# Mutations in a nanobody designed against a mycobacterial ANTAR domain-containing protein

Target, an ANTAR domain-containing protein from an unclassified Mycobacterium: MDGDARMLDRAEGVLIALRRCTIEAAFGEIVAASKRHRIPTLRIASALVALVQGAPPDDDATAAARYEWGTLLESLPVSSERVTPS

Starting nanobody (VHH), numbered sequentially along the chain: QVKLEESGGGLVQAGGSLRLSCAASGSTSSILFIGWFRQAPGKEREFVADINLKYDYTYYADSVKGRFTIYRDNYKNTVYLQMNSLKPEDTAVYYCNADDIYSTDDYWGQGTQVTVSS

In silico complex, binder last:
Amino acid sequence: MDGDARMLDRAEGVLIALRRCTIEAAFGEIVAASKRHRIPTLRIASALVALVQGAPPDDDATAAARYEWGTLLESLPVSSERVTPS
Amino acid sequence: QVKLEESGGGLVQAGGSLRLSCAASGSTSSILFIGWFRQAPGKEREFVADINLKYDYTYYADSVKGRFTIYRDNYKNTVYLQMNSLKPEDTAVYYCNADDIYSTDDYWGQGTQVTVSS
């Protein structure tokens, strides 16, 4: 098993926590985002996880994840997410 | 790379049954969905059914719900579409389709013809 499968699991966990949805709904949402933006599922999942951690790269997958989940993430407490580039 | 091979198509009378098979080979451990689309002459390709290989949940188009069943073999990378109570409207080329975590585009089989005579 490789770390790529774990990244999808992490992204699902993020969405379950944020939306209080089922794992099937979280999985489907990530796949739908992948298809909407024509970006591989792994890259969309990785971008969501990076956004939650506050250190995303500047790429197309990050832009897509901001489009999909940016507003949702803004509702989180700032103290847990304050990561700024130095 | 993933390769998809369909089989099981043919000619059948209305009310009859067929089972389609889709065998996946190659780098199959990263596949998320395997499913079926169909395209009748002069029409757009339409979704039929798929199965999620991570959680085993299934989804069906309304036009086939209750008549078609999708399932997989636990020991093979093979997904089956059992088609019962077939109607002339089900006549189409049926394509196996898969999505994985790495690719931008889906994988497609070559298609198998299903013809339902009245």

All structures and effects on binding were computed, and none was measured.

## p.Asn52Val

Replacing Asn52 in CDR2 with valine gave a predicted gain over the starting design. Both side chains lay against target Phe27, but valine offered the ring a wholly nonpolar surface, probably a better match than an amide. Elsewhere, binder Tyr59 gained packing and a hydrogen bond with target Glu24, while binder Phe33 and Lys54 lost contact with target Val31 and Phe27, respectively. This mutant became the parent.

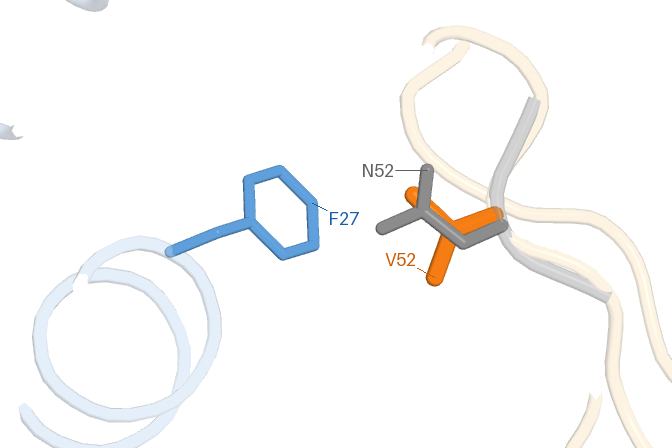
Close-up of p.Asn52Val beside target Phe27, with the old side chain in gray, the new one in orange and target residues in blue. Throughout, dashed lines are the polar contacts of just the one model drawn; only those that persist from model to model count as bonds in the text.

## p.Tyr59Phe

This CDR2 mutation was computed to be unfavorable. Phenylalanine kept the ring contact with target Glu24 but lacked the hydroxyl that had hydrogen-bonded to it. That bond was probably useful in this parent, where it gave the acidic side chain a polar partner. Tyr59 was retained.

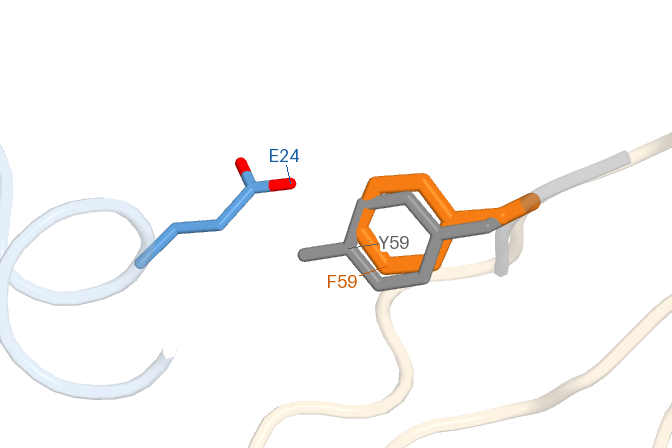
Close-up of p.Tyr59Phe with target Glu24.

## p.Thr104Asp

Aspartate at position 104 in CDR3 brought a large predicted loss. Thr104 had rested against target Arg38 and Pro40, whereas the mutant could not be placed on the target with confidence. A nearby arginine might seem to invite an acid, but this position may instead face the nonpolar parts of the target loop, where a charge would be costly to bury. The parent was unchanged.

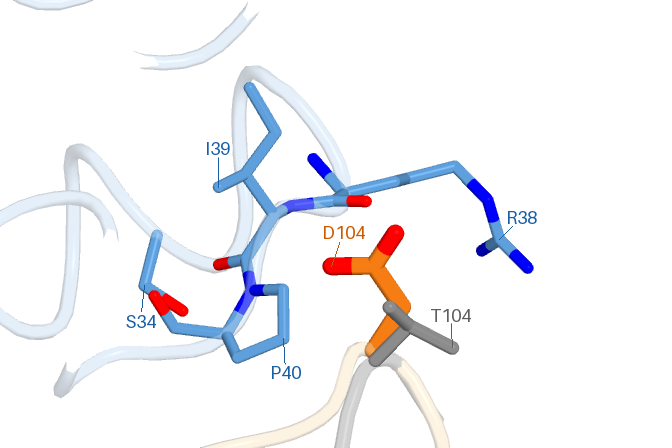
Close-up of p.Thr104Asp, laid onto the parent's pose, with target Ser34, Arg38, Ile39 and Pro40.

## p.Ser103Phe

The calculation strongly disfavored phenylalanine at CDR3 position 103. The serine had only grazed target Pro40, and no reliable binding arrangement emerged for the mutant. A large ring may not fit here without displacing CDR3. The mutation was discarded.

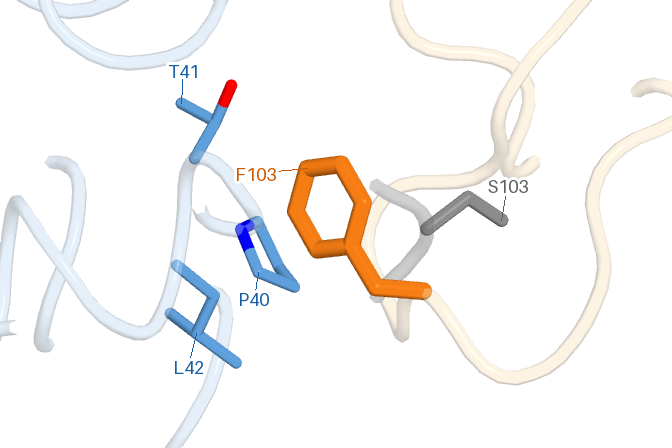
Close-up of p.Ser103Phe with target Pro40, Thr41 and Leu42.

## p.Thr104Val

Valine at CDR3 position 104 was computed to be favorable. It preserved the threonine's contacts with target Arg38 and Pro40 and also reached Ile39. Valine has nearly the shape of threonine, with a methyl in place of the hydroxyl. Together with the aspartate result, this suggested that the target loop prefers a nonpolar partner here. The mutant became the new parent.

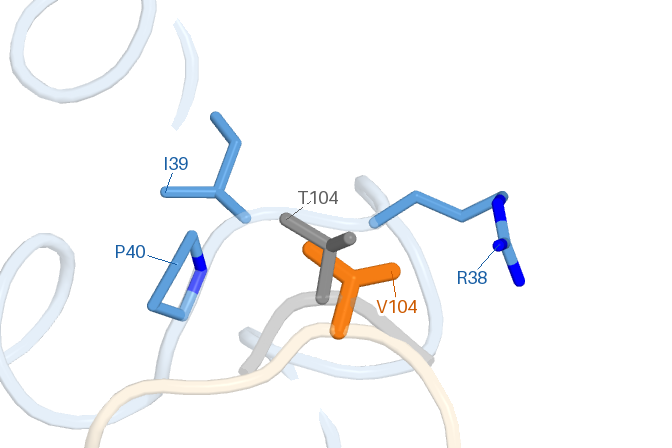
Close-up of p.Thr104Val with target Arg38, Ile39 and Pro40.

## p.Leu32Glu/p.Ile101Phe

Changing Leu32 in CDR1 to glutamate and Ile101 in CDR3 to phenylalanine produced a predicted loss. Glu32 kept the leucine's contacts with target Phe27 and Thr41 and added a hydrogen bond to Thr41. Phe101, like the isoleucine, lay against target Leu8, Thr41 and Leu42, but its backbone hydrogen bond to Thr41 disappeared while that to Leu42 remained. A charge beside Phe27 or weaker backbone pairing could have been responsible, but the mutations were not tested separately. Neither was kept.

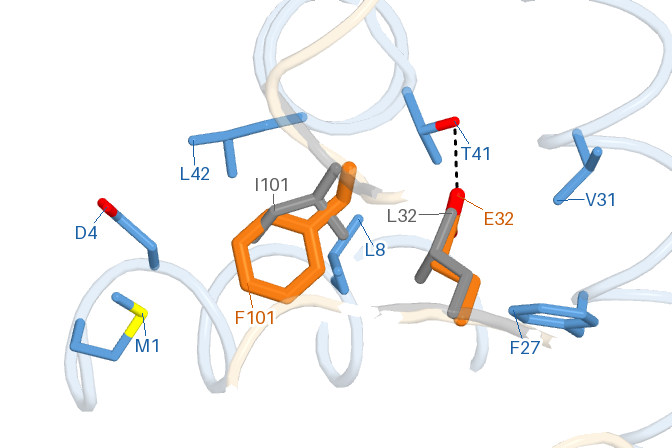
Close-up of p.Leu32Glu/p.Ile101Phe with target residues including Leu8, Phe27, Thr41 and Leu42.

## p.Asp100Tyr

A large predicted loss followed the substitution of tyrosine for Asp100 in CDR3. The aspartate had made only marginal contact with target Thr41, and the tyrosine made no persistent contact with the target. So small a change in contacts did not explain the result, although the bulky ring may have disturbed the loop next to binder Ile101. Asp100 was retained.

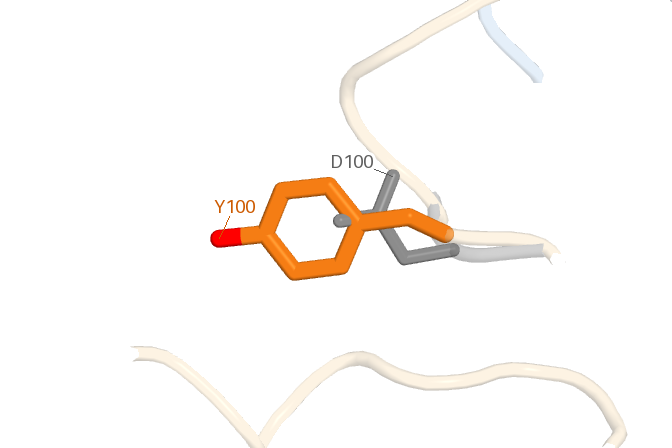
Close-up of p.Asp100Tyr, with no target residue near enough to be drawn.

## p.Asp106Asn

The calculation was essentially indifferent to asparagine at CDR3 position 106. The salt bridge from Asp106 to target Lys35 became a hydrogen bond. A neutral polar partner appeared to suffice, perhaps because binder Asp99 also paired with this lysine. The parent stayed in place.

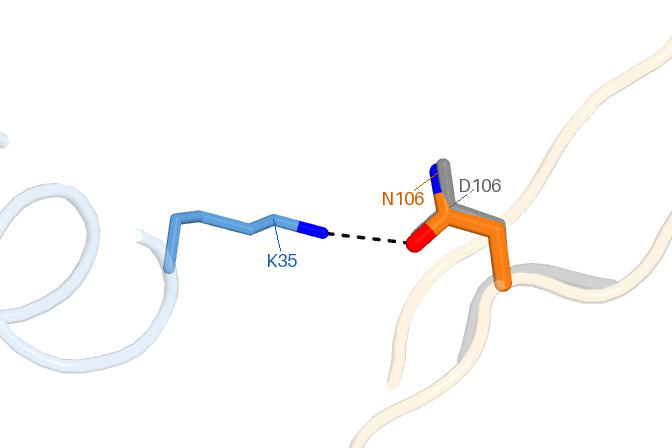
Close-up of p.Asp106Asn with target Lys35.

## p.Tyr102Ser

Shortening Tyr102 in CDR3 to serine was computed to be strongly unfavorable. The tyrosine had hydrogen-bonded to target Asp4 and lain against both Asp4 and Leu42, whereas serine only brushed Pro40 and Leu42. Binder Lys54 also lost its salt bridge to target Glu12. Serine has a hydroxyl too, but it presumably lacked the reach and packing surface that the ring supplied. The mutation was rejected.

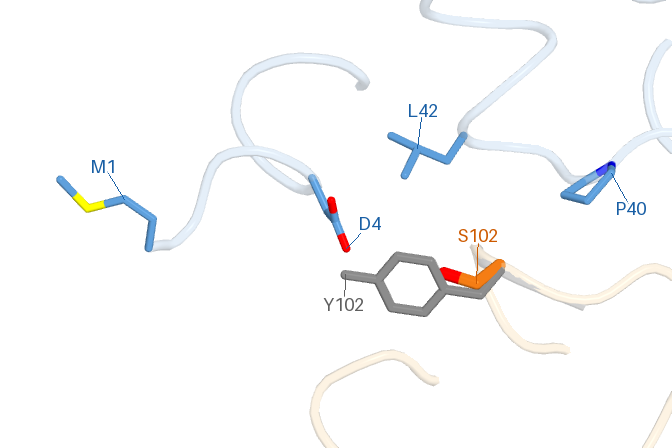
Close-up of p.Tyr102Ser with target Met1, Asp4, Pro40 and Leu42.

## p.Tyr57Trp

Tryptophan at CDR2 position 57 gave neither a clear predicted gain nor a loss. Tyr57 had contacted target Glu24, and the larger ring extended to Ile23 and Phe27 as well. However, binder Tyr55 lost its contact with Phe27, so the tryptophan may simply have taken over surface from its neighbor. It was not carried forward.

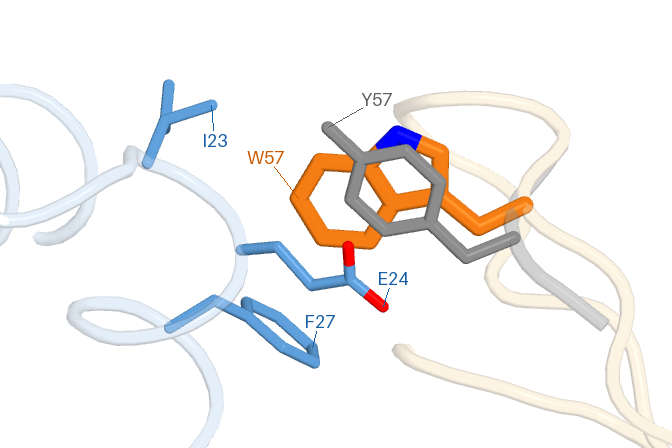
Close-up of p.Tyr57Trp with target Ile23, Glu24 and Phe27.

## p.Phe33Ile/p.Tyr57Thr

Isoleucine at CDR1 position 33, combined with threonine at CDR2 position 57, was favored by the calculation. Phe33 had only skimmed target Val31 and Lys35, whereas Ile33 settled against Phe27. Thr57 maintained the tyrosine's contact with target Glu24. Binder Ser30, Leu32 and Tyr55 gained contacts with target Met1, Leu8 and Glu24, respectively, while binder Tyr59 lost both its packing and its hydrogen bond with Glu24.

The smaller side chains may have let the loops seat differently, making the Tyr59 bond dispensable. Neither mutation was tested alone, so the gain could be assigned only to the pair. The double mutant became the parent.

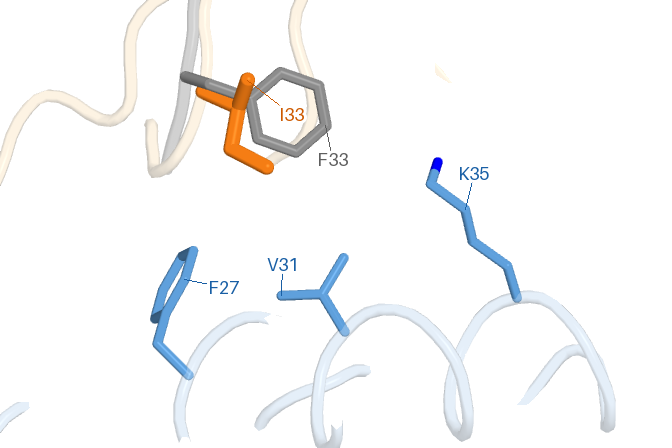
Close-up of p.Phe33Ile with target Phe27, Val31 and Lys35.

## p.Asp99Gln

Glutamine at CDR3 position 99 was computed to be about neutral. It stayed against target Lys35 but gave up the aspartate's salt bridge. As at position 106, removing one acid was tolerated, possibly because the other remained to pair with the lysine. Asp99 was kept.

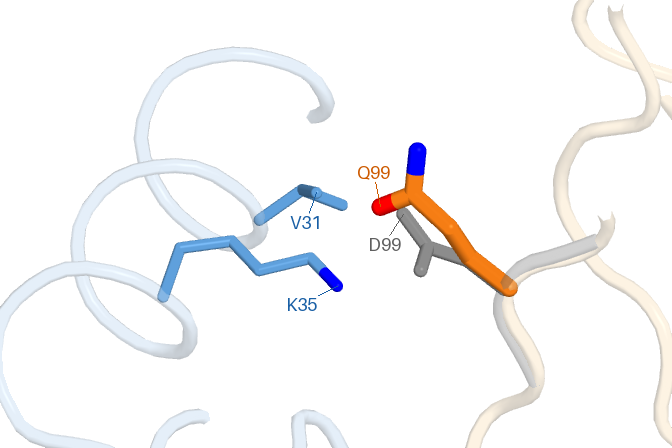
Close-up of p.Asp99Gln with target Val31 and Lys35.

## p.Asp56Gly

No appreciable change was predicted when Asp56 in CDR2 became glycine. Neither residue had a lasting contact with the target. The adjacent binder Thr57 lost its contact with target Glu24, apparently at little cost. The parent was retained.

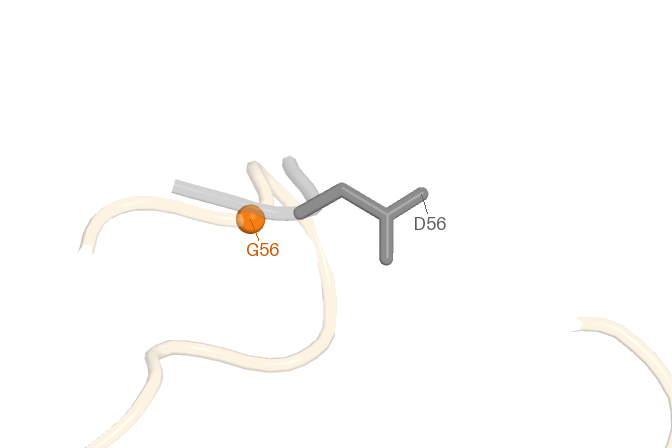
Close-up of p.Asp56Gly, with no target residue near enough to be drawn.

## p.Thr28Val

Valine at CDR1 position 28 left predicted binding much as it was. Neither threonine nor valine consistently reached the target. The same exchange had been favored at position 104, but here the added methyl presumably had no target surface to cover. The mutation was not adopted.

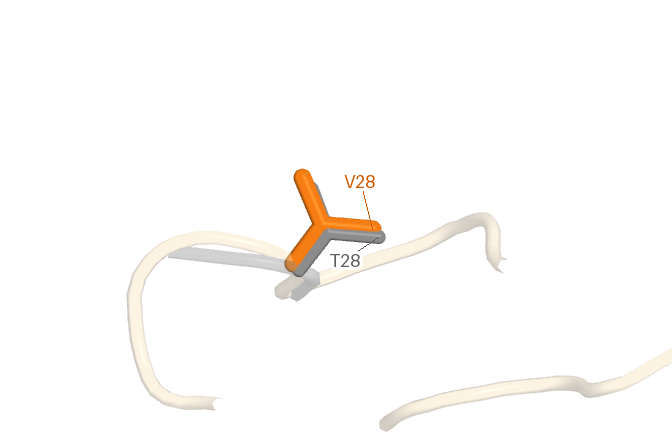
Close-up of p.Thr28Val, with no target residue near enough to be drawn.

## p.Asp100Thr

The calculation neither favored nor disfavored threonine at CDR3 position 100. Like aspartate, it made only glancing contact with target Thr41, although binder Leu32 lost contact with target Leu8. The charge thus seemed unnecessary, and the earlier loss with tyrosine more likely reflected its bulk. The parent was unchanged.

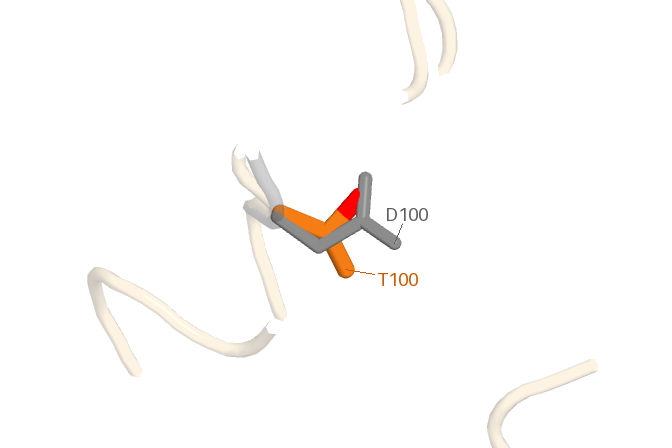
Close-up of p.Asp100Thr, with no target residue near enough to be drawn.

## p.Ile33Leu/p.Tyr102Ile

Leucine at CDR1 position 33 together with isoleucine at CDR3 position 102 gave a large predicted loss. Leu33 kept the contact with target Phe27. Tyr102 had lain against target Met1, Asp4 and Leu42 and hydrogen-bonded to Asp4, but Ile102 made only faint contact with Asp4, Pro40 and Leu42. Binder Ser30 and Leu32 also lost their contacts with target Met1 and Leu8, respectively. The serine mutant pointed to removal of Tyr102 as the likelier cause, though a contribution from Leu33 could not be excluded. Both mutations were discarded.

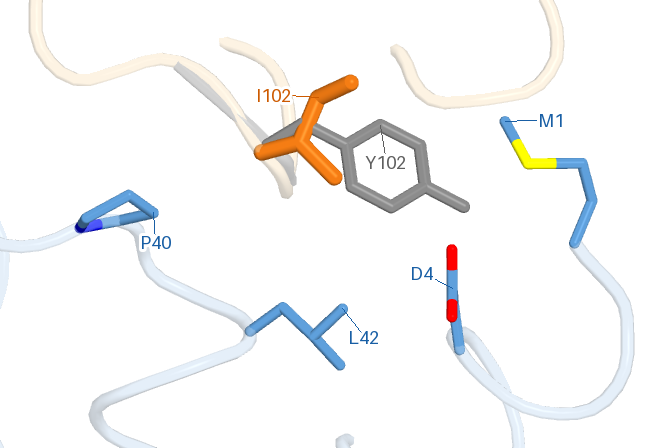
Close-up of p.Tyr102Ile with target Met1, Asp4, Pro40 and Leu42.

## p.Ser103Thr

Threonine at CDR3 position 103 had little computed effect. It remained at the fringe of target Pro40, as the serine had. The position therefore seemed to accept an extra methyl but not a phenyl ring. Ser103 was retained.

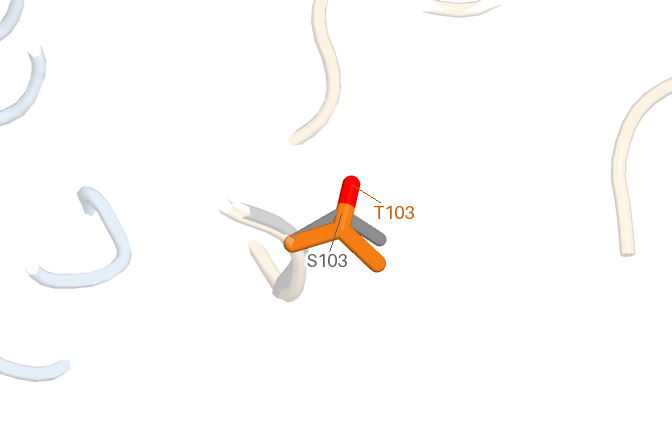
Close-up of p.Ser103Thr, with no target residue near enough to be drawn.

## Final design and interface preferences

The best design was p.Phe33Ile/p.Asn52Val/p.Tyr57Thr/p.Thr104Val. It showed a large predicted gain over the starting nanobody, and its interface was modelled with confidence.

Final sequence: QVKLEESGGGLVQAGGSLRLSCAASGSTSSILIIGWFRQAPGKEREFVADIVLKYDTTYYADSVKGRFTIYRDNYKNTVYLQMNSLKPEDTAVYYCNADDIYSVDDYWGQGTQVTVSS

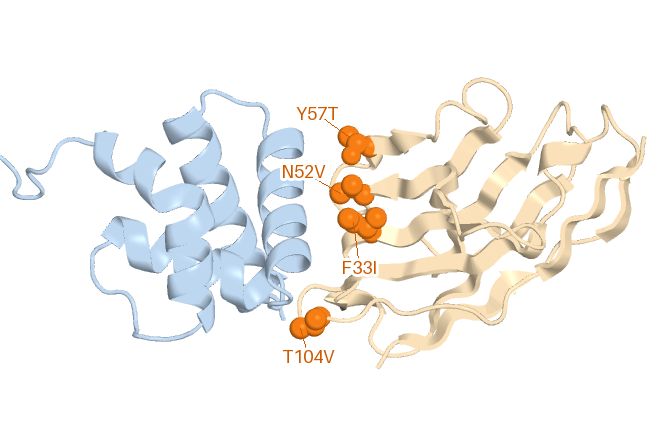
The whole final complex, with the target in pale blue, the binder in pale orange and the side chains that differ from the start as orange spheres.

The predictions favored nonpolar side chains around target Phe27, supplied by binder Leu32, Ile33 and Val52, and a compact nonpolar residue, Val104, against the target loop from Arg38 to Pro40. They also favored keeping Tyr102, whose ring and hydroxyl together engaged target Met1, Asp4 and Leu42. Beside it, binder Ile101 contacted target Leu8 and formed backbone hydrogen bonds with Thr41 and Leu42.

Polar contacts completed the modelled interface. Binder Lys54 paired with target Asp9 and Glu12, Tyr55 hydrogen-bonded to Glu12 while lying against Ile23, Glu24 and Phe27, and Asp105 paired with Arg38. These binder residues were never mutated, so their importance was untested. Binder Asp99 and Asp106 both paired with target Lys35, and either could be replaced singly by an amide with little predicted effect.

The calculations disfavored large aromatic residues at binder positions 100 and 103, an acid at 104, loss of the tyrosine at 102, and the combination of Glu32 with Phe101. Removing the Tyr59 hydroxyl was also disfavored in a parent where it bonded to target Glu24. Added bulk at position 57 and the mutations at the noncontacting positions 28 and 56 offered no predicted benefit.